# Reading a Minibinder Interface, Mutation by Mutation

The target is a 3D domain-containing protein from Verrucomicrobiae; the sequence used may be only one domain of it. Every structure and outcome below is computed, not measured, so treat each effect on binding as a prediction rather than an experimental finding.

Target sequence: MACRPLLTALLAAASSACFCSCSSTTSLADAKVHKTGSGRSQIDNAKYYKVRTTAYSHVEADSLKYGRASAEGGNLQYGMFRSAASDWSVFPLGTVFKIEGLPYTYRIDDYGSALVGTKTIDLYKPDMAGISEWGARNVRIKVIKWGSYGDSLAILGDRVSYPHVRTMVESIRRNLRG

The binder is a 73-residue minibinder.

Starting design: VPTFSDENDRRIARLYTIADKLKAARNDPGKRALAQAEIDELNAEDFRDYLQAAKQVFASRGLPLPPVENPRQ

Folding the sequences together gives this model.
């Protein structure tokens, strides 16, 4: 699948007012840390970040026709190694992180239009109960491996007919020049 | 171990790095040999303690588990 369906973004807007409203609460300090470098090498001594998180599922009505496919093209994971979604200009495809206090390892392998322009990470859950239990919350994450703008552009480049994809591509290219 | 979770995190990050190199090198025998040497080095240290993580990381990346050279312990 070329990307997570826009239905997630549409129903995220309809079913998750918290996506829209919660995304806007990302702190300026978090924004500075996340926006300053391609591949995040410029912030190596600041491995921990305060990040707003939400949750999503492939079982939401707008996602049913895509099944468990991530925007990267693999299957969404929910074991000790879990899928997450982001604006890839902020947390690039392949970024691996841990949430303080949780034993799971998360990897960015997905995106959604509601996340573009935000510092919010959307955590994959296999069911609606998990979404409700998580809600929306600020967490401290440890980035253990930064993802790749190159890998991100390789996937996004075939999808630039979508406005939110063009926005991510432009932001990534701006970050690479900086 | 004052950074026990940090050491496990570094091992996991290294597994993802090796997986990325294997995907990039699938048509280049020289680069594949270099990536395999990194796996062998990890195996000589303590790869067995992280074998389950390696299986999950490589499977999630669409890669087979690389051969384990000389698993004598």
């Amino acid at each position: 699948m070329a990307c997570r369906p826009l239905l997630t973004a549409l129903l995220a807007a309809a079913s998750s007012a918290c996506f829209c409203s919660c995304s806007s609460t990302t702190s300026l300090a978090d924004a500075k840390v996340h926006k300053t470098g391609s591949g995040r090498s410029q912030i190596d001594n600041a491995k921990y970040y305060k990040v707003r998180t939400t949750a999503y599922s492939h079982v939401e009505a707008d996602s049913l026709k895509y099944g468990r496919a991530s925007a990267e093209g693999g299957n969404l994971q929910y074991g000790m190694f879990r899928s997450a979604a982001s604006d890839w200009s902020v947390f690039p495809l392949g970024t691996v992180f841990k949430i303080e206090g949780l034993p799971y390892t998360y990897r960015i392998d997905d995106y959604g239009s509601a996340l573009v322009g935000t510092k919010t990470i959307d955590l994959y859950k296999p069911d609606m109960a998990g979404i409700s239990e998580w809600g929306a919350r600020n967490v401290r994450i440890k980035v253990i491996k930064w993802g790749s703008y190159g890998d991100s552009l390789a996937i996004l480049g075939d999808r630039v007919s979508y406005p939110h994809v063009r926005t991510m591509v432009e932001s990534i290219r701006r970050n690479l020049r900086g | 171990v004052p950074t026990f979770s940090d050491e496990n995190d570094r091992r996991i990050a290294r597994l993802y790095t090796i997986a990325d190199k294997l995907k990039a090198a699938r048509n280049d025998p020289g680069k594949r040999a270099l990536a395999q040497a990194e796996i062998d080095e990890l195996n000589a240290e303590d790869f067995r303690d992280y074998l389950q993580a390696a299986k999950q990381v490589f499977a999630s990346r669409g890669l087979p588990l690389p051969p384990v050279e000389n698993p004598r312990q």

## How the starting design sits

Two binder helices, helix 1 and helix 3, lie against the target's strands. Helix 1 brings acids to a lysine-rich surface: binder Asp6 pairs with target Lys142, Asp9 with Lys98 and Lys142, and Asp20 with Lys145. Between them, binder Ile12, Ala13 and Tyr16 cover a greasier patch that includes target Phe81 and Ile144.

Helix 3 adds Ala53, Gln56 and Val57, all against Phe81. Near its end, binder Arg61 forms a salt bridge with target Glu72 but also lies close to target Arg107, which carries the same charge.

Each mutant below is compared with the incumbent, the best design so far. A mutant predicted to be better becomes the new incumbent; otherwise the incumbent stays.

## Helix 1 core and the end of helix 3

**Q:** Does the Ile12 to Ala mutant, changed in the middle of helix 1, weaken or strengthen the predicted association of the binder with the target?

A: It weakens it, by a large predicted margin, and the incumbent stays. Ile12 rests on target Phe81 and Ile144. With Ala there, the model finds no reliable placement for the binder, so there are no new contacts to read. The likely reason is that Ala offers much less hydrophobic surface.

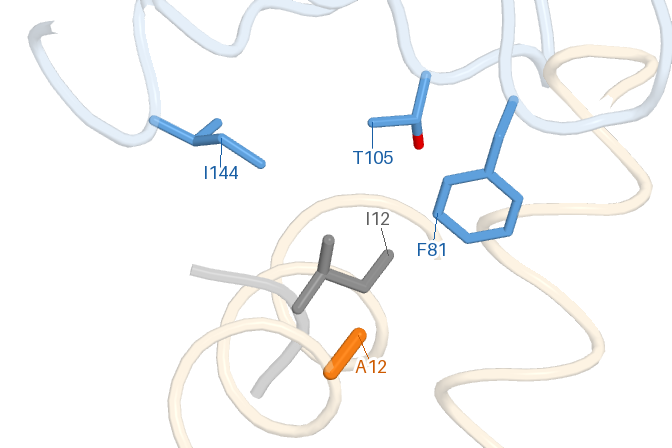
Ile12 to Ala laid onto the earlier design's pose, with the old side chain gray, the new one orange and target residues Phe81, Thr105 and Ile144 blue. Dashes in these pictures mark polar contacts in a single prediction; the discussion ignores those that don't recur across predictions.

**Q:** For binding to the target, is the mutant with Asn8 to Asp (helix 1) and Arg61 to His (helix 3) a predicted upgrade or a downgrade?

A: A downgrade, as predicted, so the incumbent stays. Residue 8 has no steady target contact before or after. His61 still packs against target Arg107, but the salt bridge to Glu72 is gone, and binder Ile12 loses its packing on Phe81. The lost charge pair may matter, though two mutations arrive together and this mutant cannot separate them.

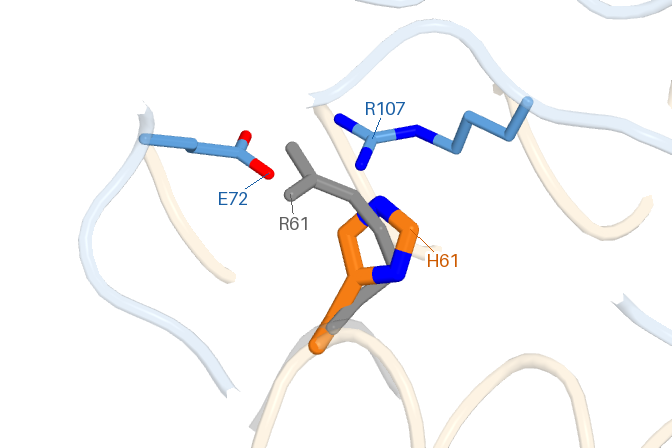
Arg61 to His beside target residues Glu72 and Arg107.

**Q:** Does Arg61 to Asn, near the end of helix 3, render the binder less effective at binding the target?

A: Yes, less effective, by prediction; the incumbent stays. Arg61 pairs with target Glu72 and packs on Arg107, whereas Asn61 makes only slight contact with Arg107. Binder Lys23 also ends up near Arg107, like charge facing like. Asn is shorter and uncharged, so it probably cannot replace the salt bridge.

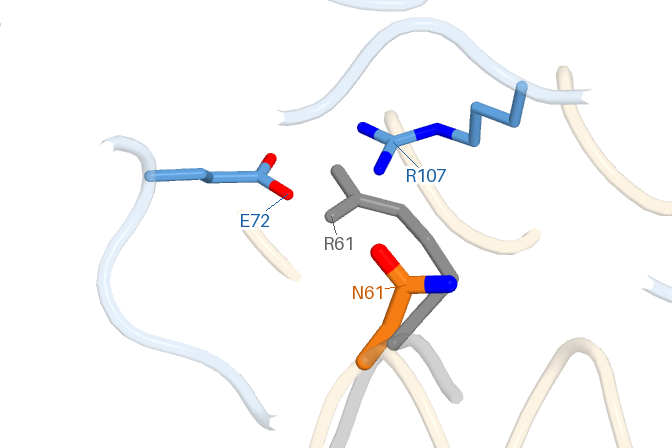
Arg61 to Asn beside target residues Glu72 and Arg107.

## Across both helices

**Q:** Does the mutant with Ile12 to Ser and Tyr16 to Gln, both on helix 1, weaken or strengthen the predicted association with the target?

A: It weakens it, with a large predicted loss, and is not carried forward. Ile12 covers target Phe81 and Ile144, while Tyr16 packs on Phe81, Val96, Arg107 and Lys145. The mutant gets no dependable pose. Swapping two largely hydrophobic side chains for polar ones probably suits this greasy patch poorly, but the pair cannot be split.

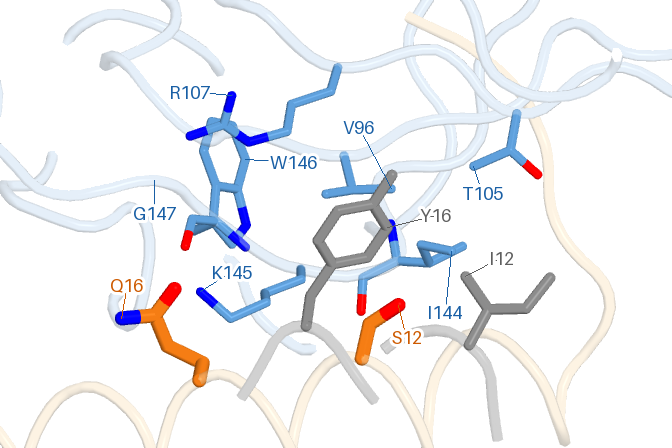
Ile12 to Ser and Tyr16 to Gln laid onto the earlier design's pose, near target residues Val96, Thr105, Arg107, Ile144 and Lys145.

**Q:** Is the mutant with Asp20 to Trp (helix 1), Gln56 to Phe and Val57 to Ile (both helix 3) a predicted upgrade or a downgrade?

A: A downgrade, and a large one by prediction; the incumbent stays. Asp20 holds a salt bridge with target Lys145, and Gln56 and Val57 both pack on Phe81. The model cannot settle on a position for the mutant. Trp has no charge to offer Lys145, which may contribute, but three mutations share the result.

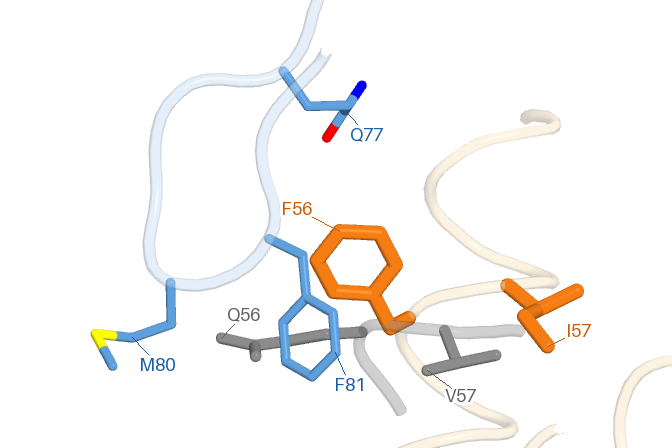
Gln56 to Phe and Val57 to Ile laid onto the earlier design's pose, near target residues Gln77, Met80 and Phe81.

**Q:** Do Ile12 to Phe and Thr17 to Ile, both on helix 1, render the binder less effective at binding the target?

A: Yes, far less effective in the prediction, so neither mutation is kept. Ile12 packs on target Phe81 and Ile144; Thr17 only grazes Lys145. No credible pose emerges for the mutant. Phe is still hydrophobic, so its extra bulk is a more likely problem than its polarity, though the contacts cannot confirm this or rule out a part for Ile17.

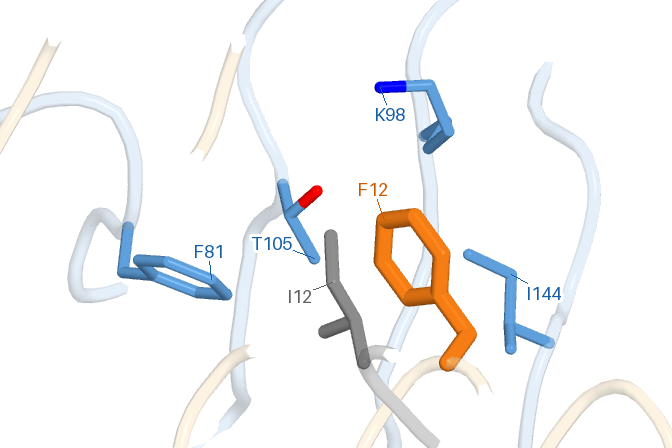
Ile12 to Phe near target residues Phe81, Lys98, Thr105 and Ile144.

**Q:** Does the mutant with Ala13 to Pro (helix 1) and Arg61 to Leu (helix 3) weaken or strengthen the predicted association?

A: It weakens it, again by a large predicted margin, and the incumbent stays. Ala13 packs on target Ile144, and Arg61 pairs with Glu72. The mutant's placement is too uncertain to interpret. Proline tends to disrupt a helix and Leu carries no charge, so either mutation could be at fault.

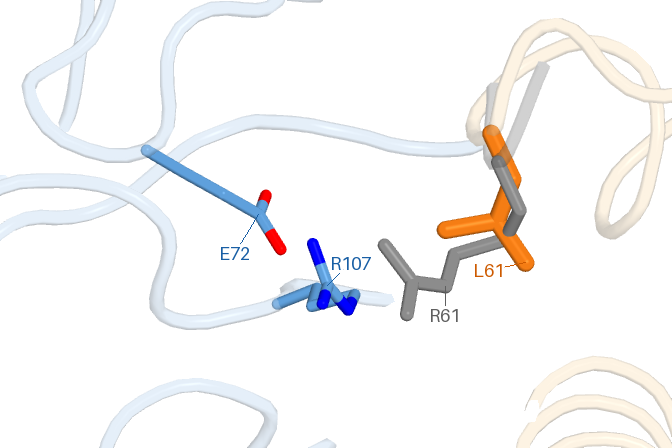
Arg61 to Leu laid onto the earlier design's pose, beside target residues Glu72 and Arg107.

## The start of helix 1 and the loop before it

**Q:** Is Asn8 to Asp, made alone near the start of helix 1, a predicted upgrade or a downgrade?

A: An upgrade, by prediction, and Asp8 joins the incumbent. The contacts do not explain it: residue 8 touches nothing steadily before or after, and binder Ile12 even loses its packing on target Phe81. An added negative charge may suit a lysine-rich target at longer range. Since this mutation helps alone, the earlier pairing with Arg61 to His probably suffered from the histidine in that setting.

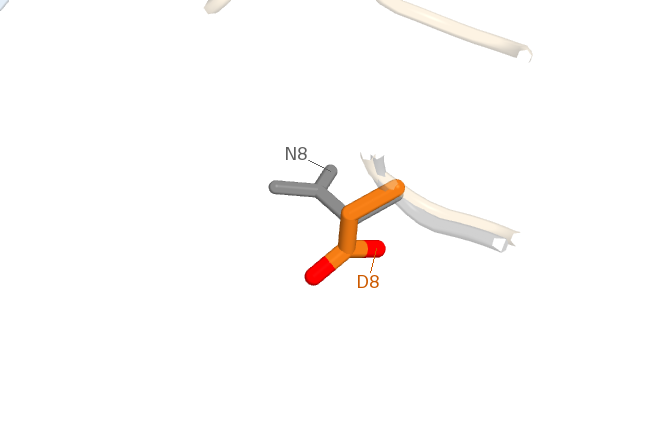
Asn8 to Asp, with no target residue close enough to be drawn.

**Q:** Do Phe4 to Leu (N-terminal loop), Ala13 to Thr (helix 1) and Arg61 to Ser (helix 3) render the binder less effective?

A: Yes, much less effective, according to the prediction, and the incumbent stays. Phe4 packs on target Tyr48, Lys98, Ile99, Glu100 and Lys142; Ala13 packs on Ile144; Arg61 pairs with Glu72. The mutant yields no pose worth trusting. Ser is too short and uncharged to stand in for Arg61, which may be part of the cause, but the three mutations cannot be separated.

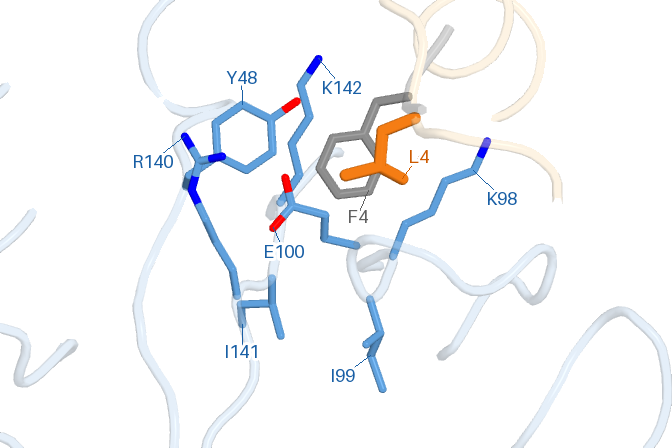
Phe4 to Leu near target residues Tyr48, Lys98, Ile99, Glu100, Arg140, Ile141 and Lys142.

## Helix 3 and its partners on helix 1

**Q:** Does the mutant with Ile12 to Ala (helix 1), Tyr50 to Phe and Arg61 to His (both helix 3) weaken or strengthen the predicted association?

A: It strengthens it, in the model's estimate, and all three mutations are carried forward. Ile12 packs on target Ile144, while Ala12 has only light contacts there. Residue 50 touches nothing steadily in either form. His61 trades the Glu72 salt bridge for a hydrogen bond to Arg107, still packing on it.

Elsewhere, binder Asp20 gains a salt bridge with Arg107, Lys23 gains one with Glu72, and Gln56 gains a hydrogen bond to Gln77. Tyr16 loses packing on Lys145, and Ser60 on Gln77. These new polar contacts may repay the lost hydrophobic surface, and they show that a mutation's effect depends on its background.

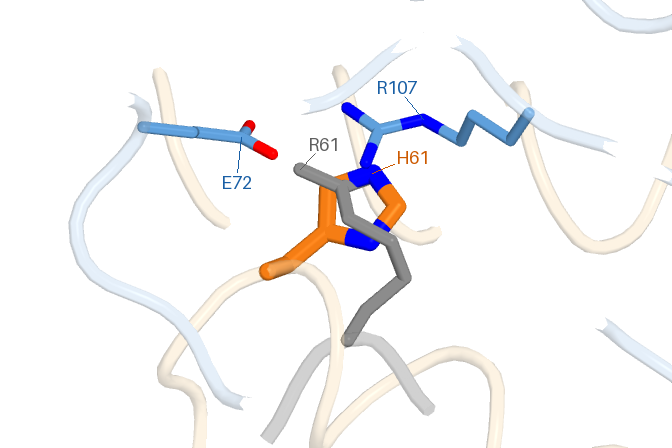
Arg61 to His beside target residues Glu72 and Arg107.

**Q:** Is the mutant with Ala53 to Glu, Gln56 to Leu and Ser60 to Trp, all on helix 3, a predicted upgrade or a downgrade?

A: A downgrade, with a large predicted drop; the incumbent stays. Ala53 packs on target Phe81. Gln56 packs on Gln77, Gly79 and Phe81, and its side chain hydrogen-bonds to Gln77 and to the backbone of Met80 and Phe81. Ser60 makes only light contacts. The mutant has no reliable pose. Leu cannot make Gln56's hydrogen bonds, a plausible part of the loss, though three mutations share it.

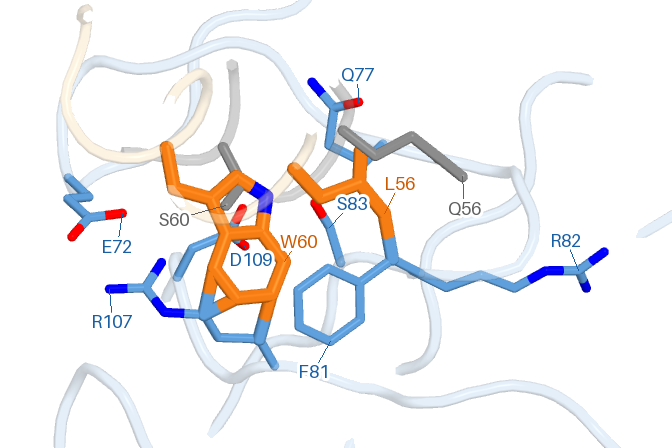
Gln56 to Leu and Ser60 to Trp near target residues Glu72, Gln77, Phe81, Arg82, Ser83, Arg107 and Asp109.

## The loop, helix 1 and a shifted pose

**Q:** Do Phe4 to Leu (N-terminal loop) and Lys23 to His (helix 1) render the binder less effective?

A: No, more effective, as predicted, and both are kept. Locally they look like losses: Phe4 gives up packing on target Lys98 and Pro103, Lys23 gives up its salt bridge with Glu72, and neither replacement has a steady contact.

But the whole pose shifts. Binder Asp49 and Gln52 now pack on Phe81, and Gln56 on Arg107, while Asp20 loses its salt bridge with Arg107 and Gln56 its hydrogen bonds to Gln77 and the backbone of Met80. The new packing may outweigh the losses, but neither mutation can be credited alone.

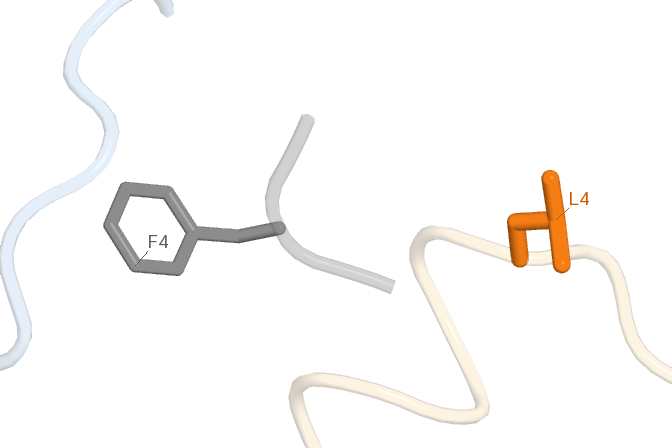
Phe4 to Leu, with the old binder laid onto the new pose and no target residue close enough to be drawn.

**Q:** Does His61 to Ala, at the end of helix 3, weaken or strengthen the predicted association?

A: It weakens it, by prediction, and the incumbent keeps His61. In the shifted pose, His61 packs on target Asp151; Ala61 only brushes Glu72 and Ile155, and the pose moves again. Ala is probably too small to hold this contact.

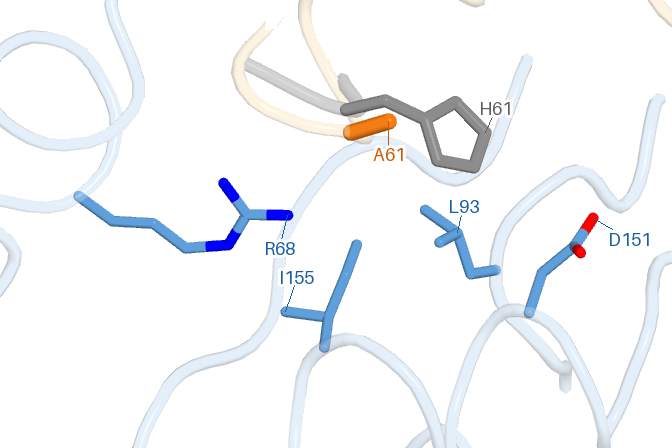
His61 to Ala near target residues Arg68, Leu93, Asp151 and Ile155.

**Q:** Is Asp20 to Asn, on helix 1, a predicted upgrade or a downgrade?

A: A downgrade, and a large one in the prediction, so Asp20 stays. It forms a salt bridge with target Lys145, and the Asn mutant cannot be placed with confidence. Asn is nearly the same size but neutral, which points to the negative charge as the feature that matters.

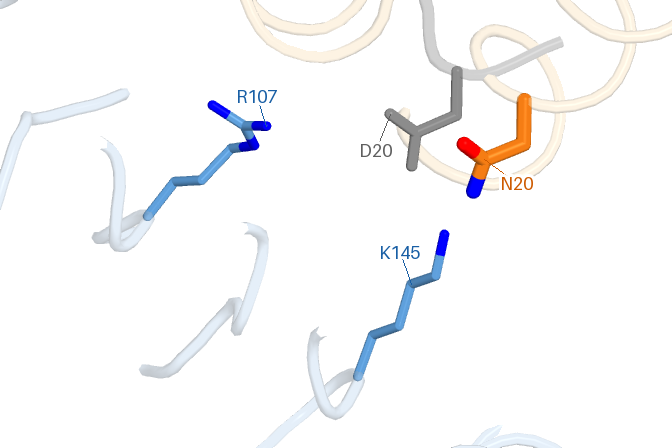
Asp20 to Asn beside target residues Arg107 and Lys145.

**Q:** Does Gly62 to Trp, in the loop after helix 3, render the binder less effective?

A: No; about equally effective, by prediction, and the incumbent keeps Gly62. The glycine only skims target Arg68, whereas Trp62 packs on Ile155 and Arg159. The contacts do not show why this extra packing brings no gain.

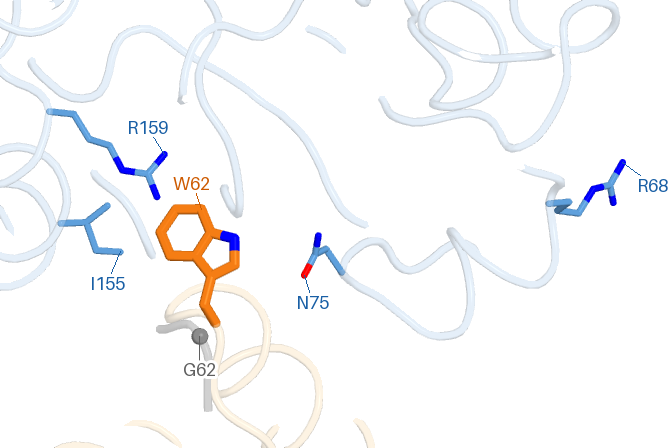
Gly62 to Trp near target residues Arg68, Asn75, Ile155 and Arg159.

## The loop and both helices again

**Q:** Does the mutant with Leu4 to Phe (N-terminal loop) and Ala59 to Tyr (helix 3) weaken or strengthen the predicted association?

A: It strengthens it, on the model's reckoning, and both mutations join the incumbent. Leu4 has no steady contact, but Phe4 packs on target Tyr48, Lys98, Ile99, Glu100, Arg140, Ile141 and Lys142. Residue 59 packs on Asn75 in either form. The large aromatic ring at position 4 probably helps, though Tyr59 may share the credit.

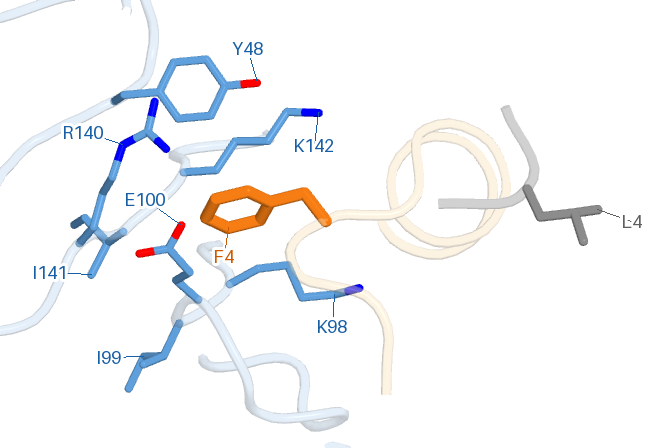
Leu4 to Phe, with the old binder laid onto the new pose, near target residues Tyr48, Lys98, Ile99, Glu100, Arg140, Ile141 and Lys142.

**Q:** Is the mutant with Asp9 to Pro (helix 1) and Gly62 to Trp (the loop after helix 3) a predicted upgrade or a downgrade?

A: A downgrade, by a large predicted margin, and the incumbent stays. Asp9 forms salt bridges with target Lys98 and Lys142 and packs on Lys142 and Ile144; Gly62 has no steady contact. The model offers no firm pose for the mutant. Because Gly62 to Trp alone was roughly neutral in the previous incumbent, the loss of Asp9's charge is the likelier cause.

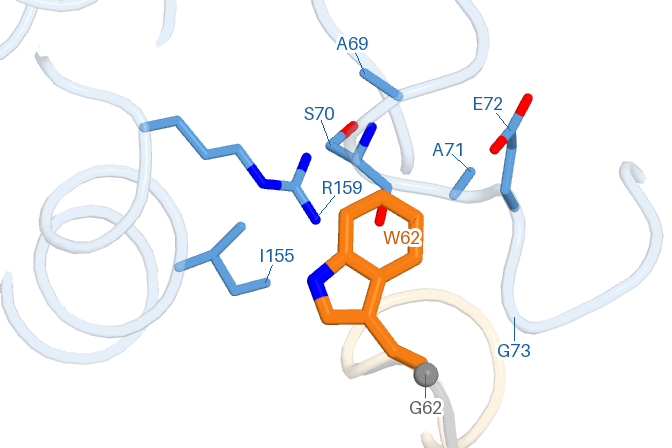
Gly62 to Trp laid onto the earlier design's pose, near target residues Glu72, Gly73, Ile155 and Arg159.

## The finished interface

The last incumbent is the overall best, predicted to be far better than the starting design. It differs by Asn8 to Asp, Ile12 to Ala, Lys23 to His, Tyr50 to Phe, Ala59 to Tyr and Arg61 to His.

Final design: VPTFSDEDDRRAARLYTIADKLHAARNDPGKRALAQAEIDELNAEDFRDFLQAAKQVFYSHGLPLPPVENPRQ

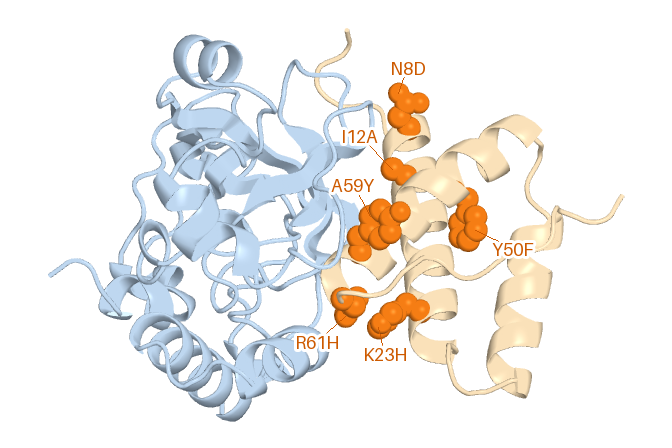
The whole final complex, with the target pale blue, the binder pale orange and the side chains that differ from the start shown as orange spheres.

## What this target wants from a binder

The predictions favor acids on helix 1 facing the target's lysines: Asp6 to Lys142, Asp9 to Lys98 and Lys142, and Asp20 to Lys145. Position 20 has the clearest evidence, since merely neutralizing it is predicted to be very costly. Proline at position 9 or 13 is best avoided, although each was tried only alongside another mutation.

At position 4, they favor an aromatic ring that can cover the surface from Tyr48 to Lys142. That lesson is tentative, because Leu4 was also part of an improved mutant when the pose shifted.

Tyr16 and helix 3 cover Phe81 and Arg107. Here the predictions favor keeping Tyr16 aromatic and Gln56 able to hydrogen-bond, though changes at both were tested only in combination. Position 12 depends on its background: Ala fails alone in the starting design but is accepted later with other mutations, while Ser and Phe appear only in failed pairs.

Position 61 depends on background too. Arg suits the original pose and His the later one, while small or uncharged replacements such as Asn and Ala fare worse on their own. Finally, more contact is not automatically better: a large Trp at position 62 gains packing but no predicted advantage.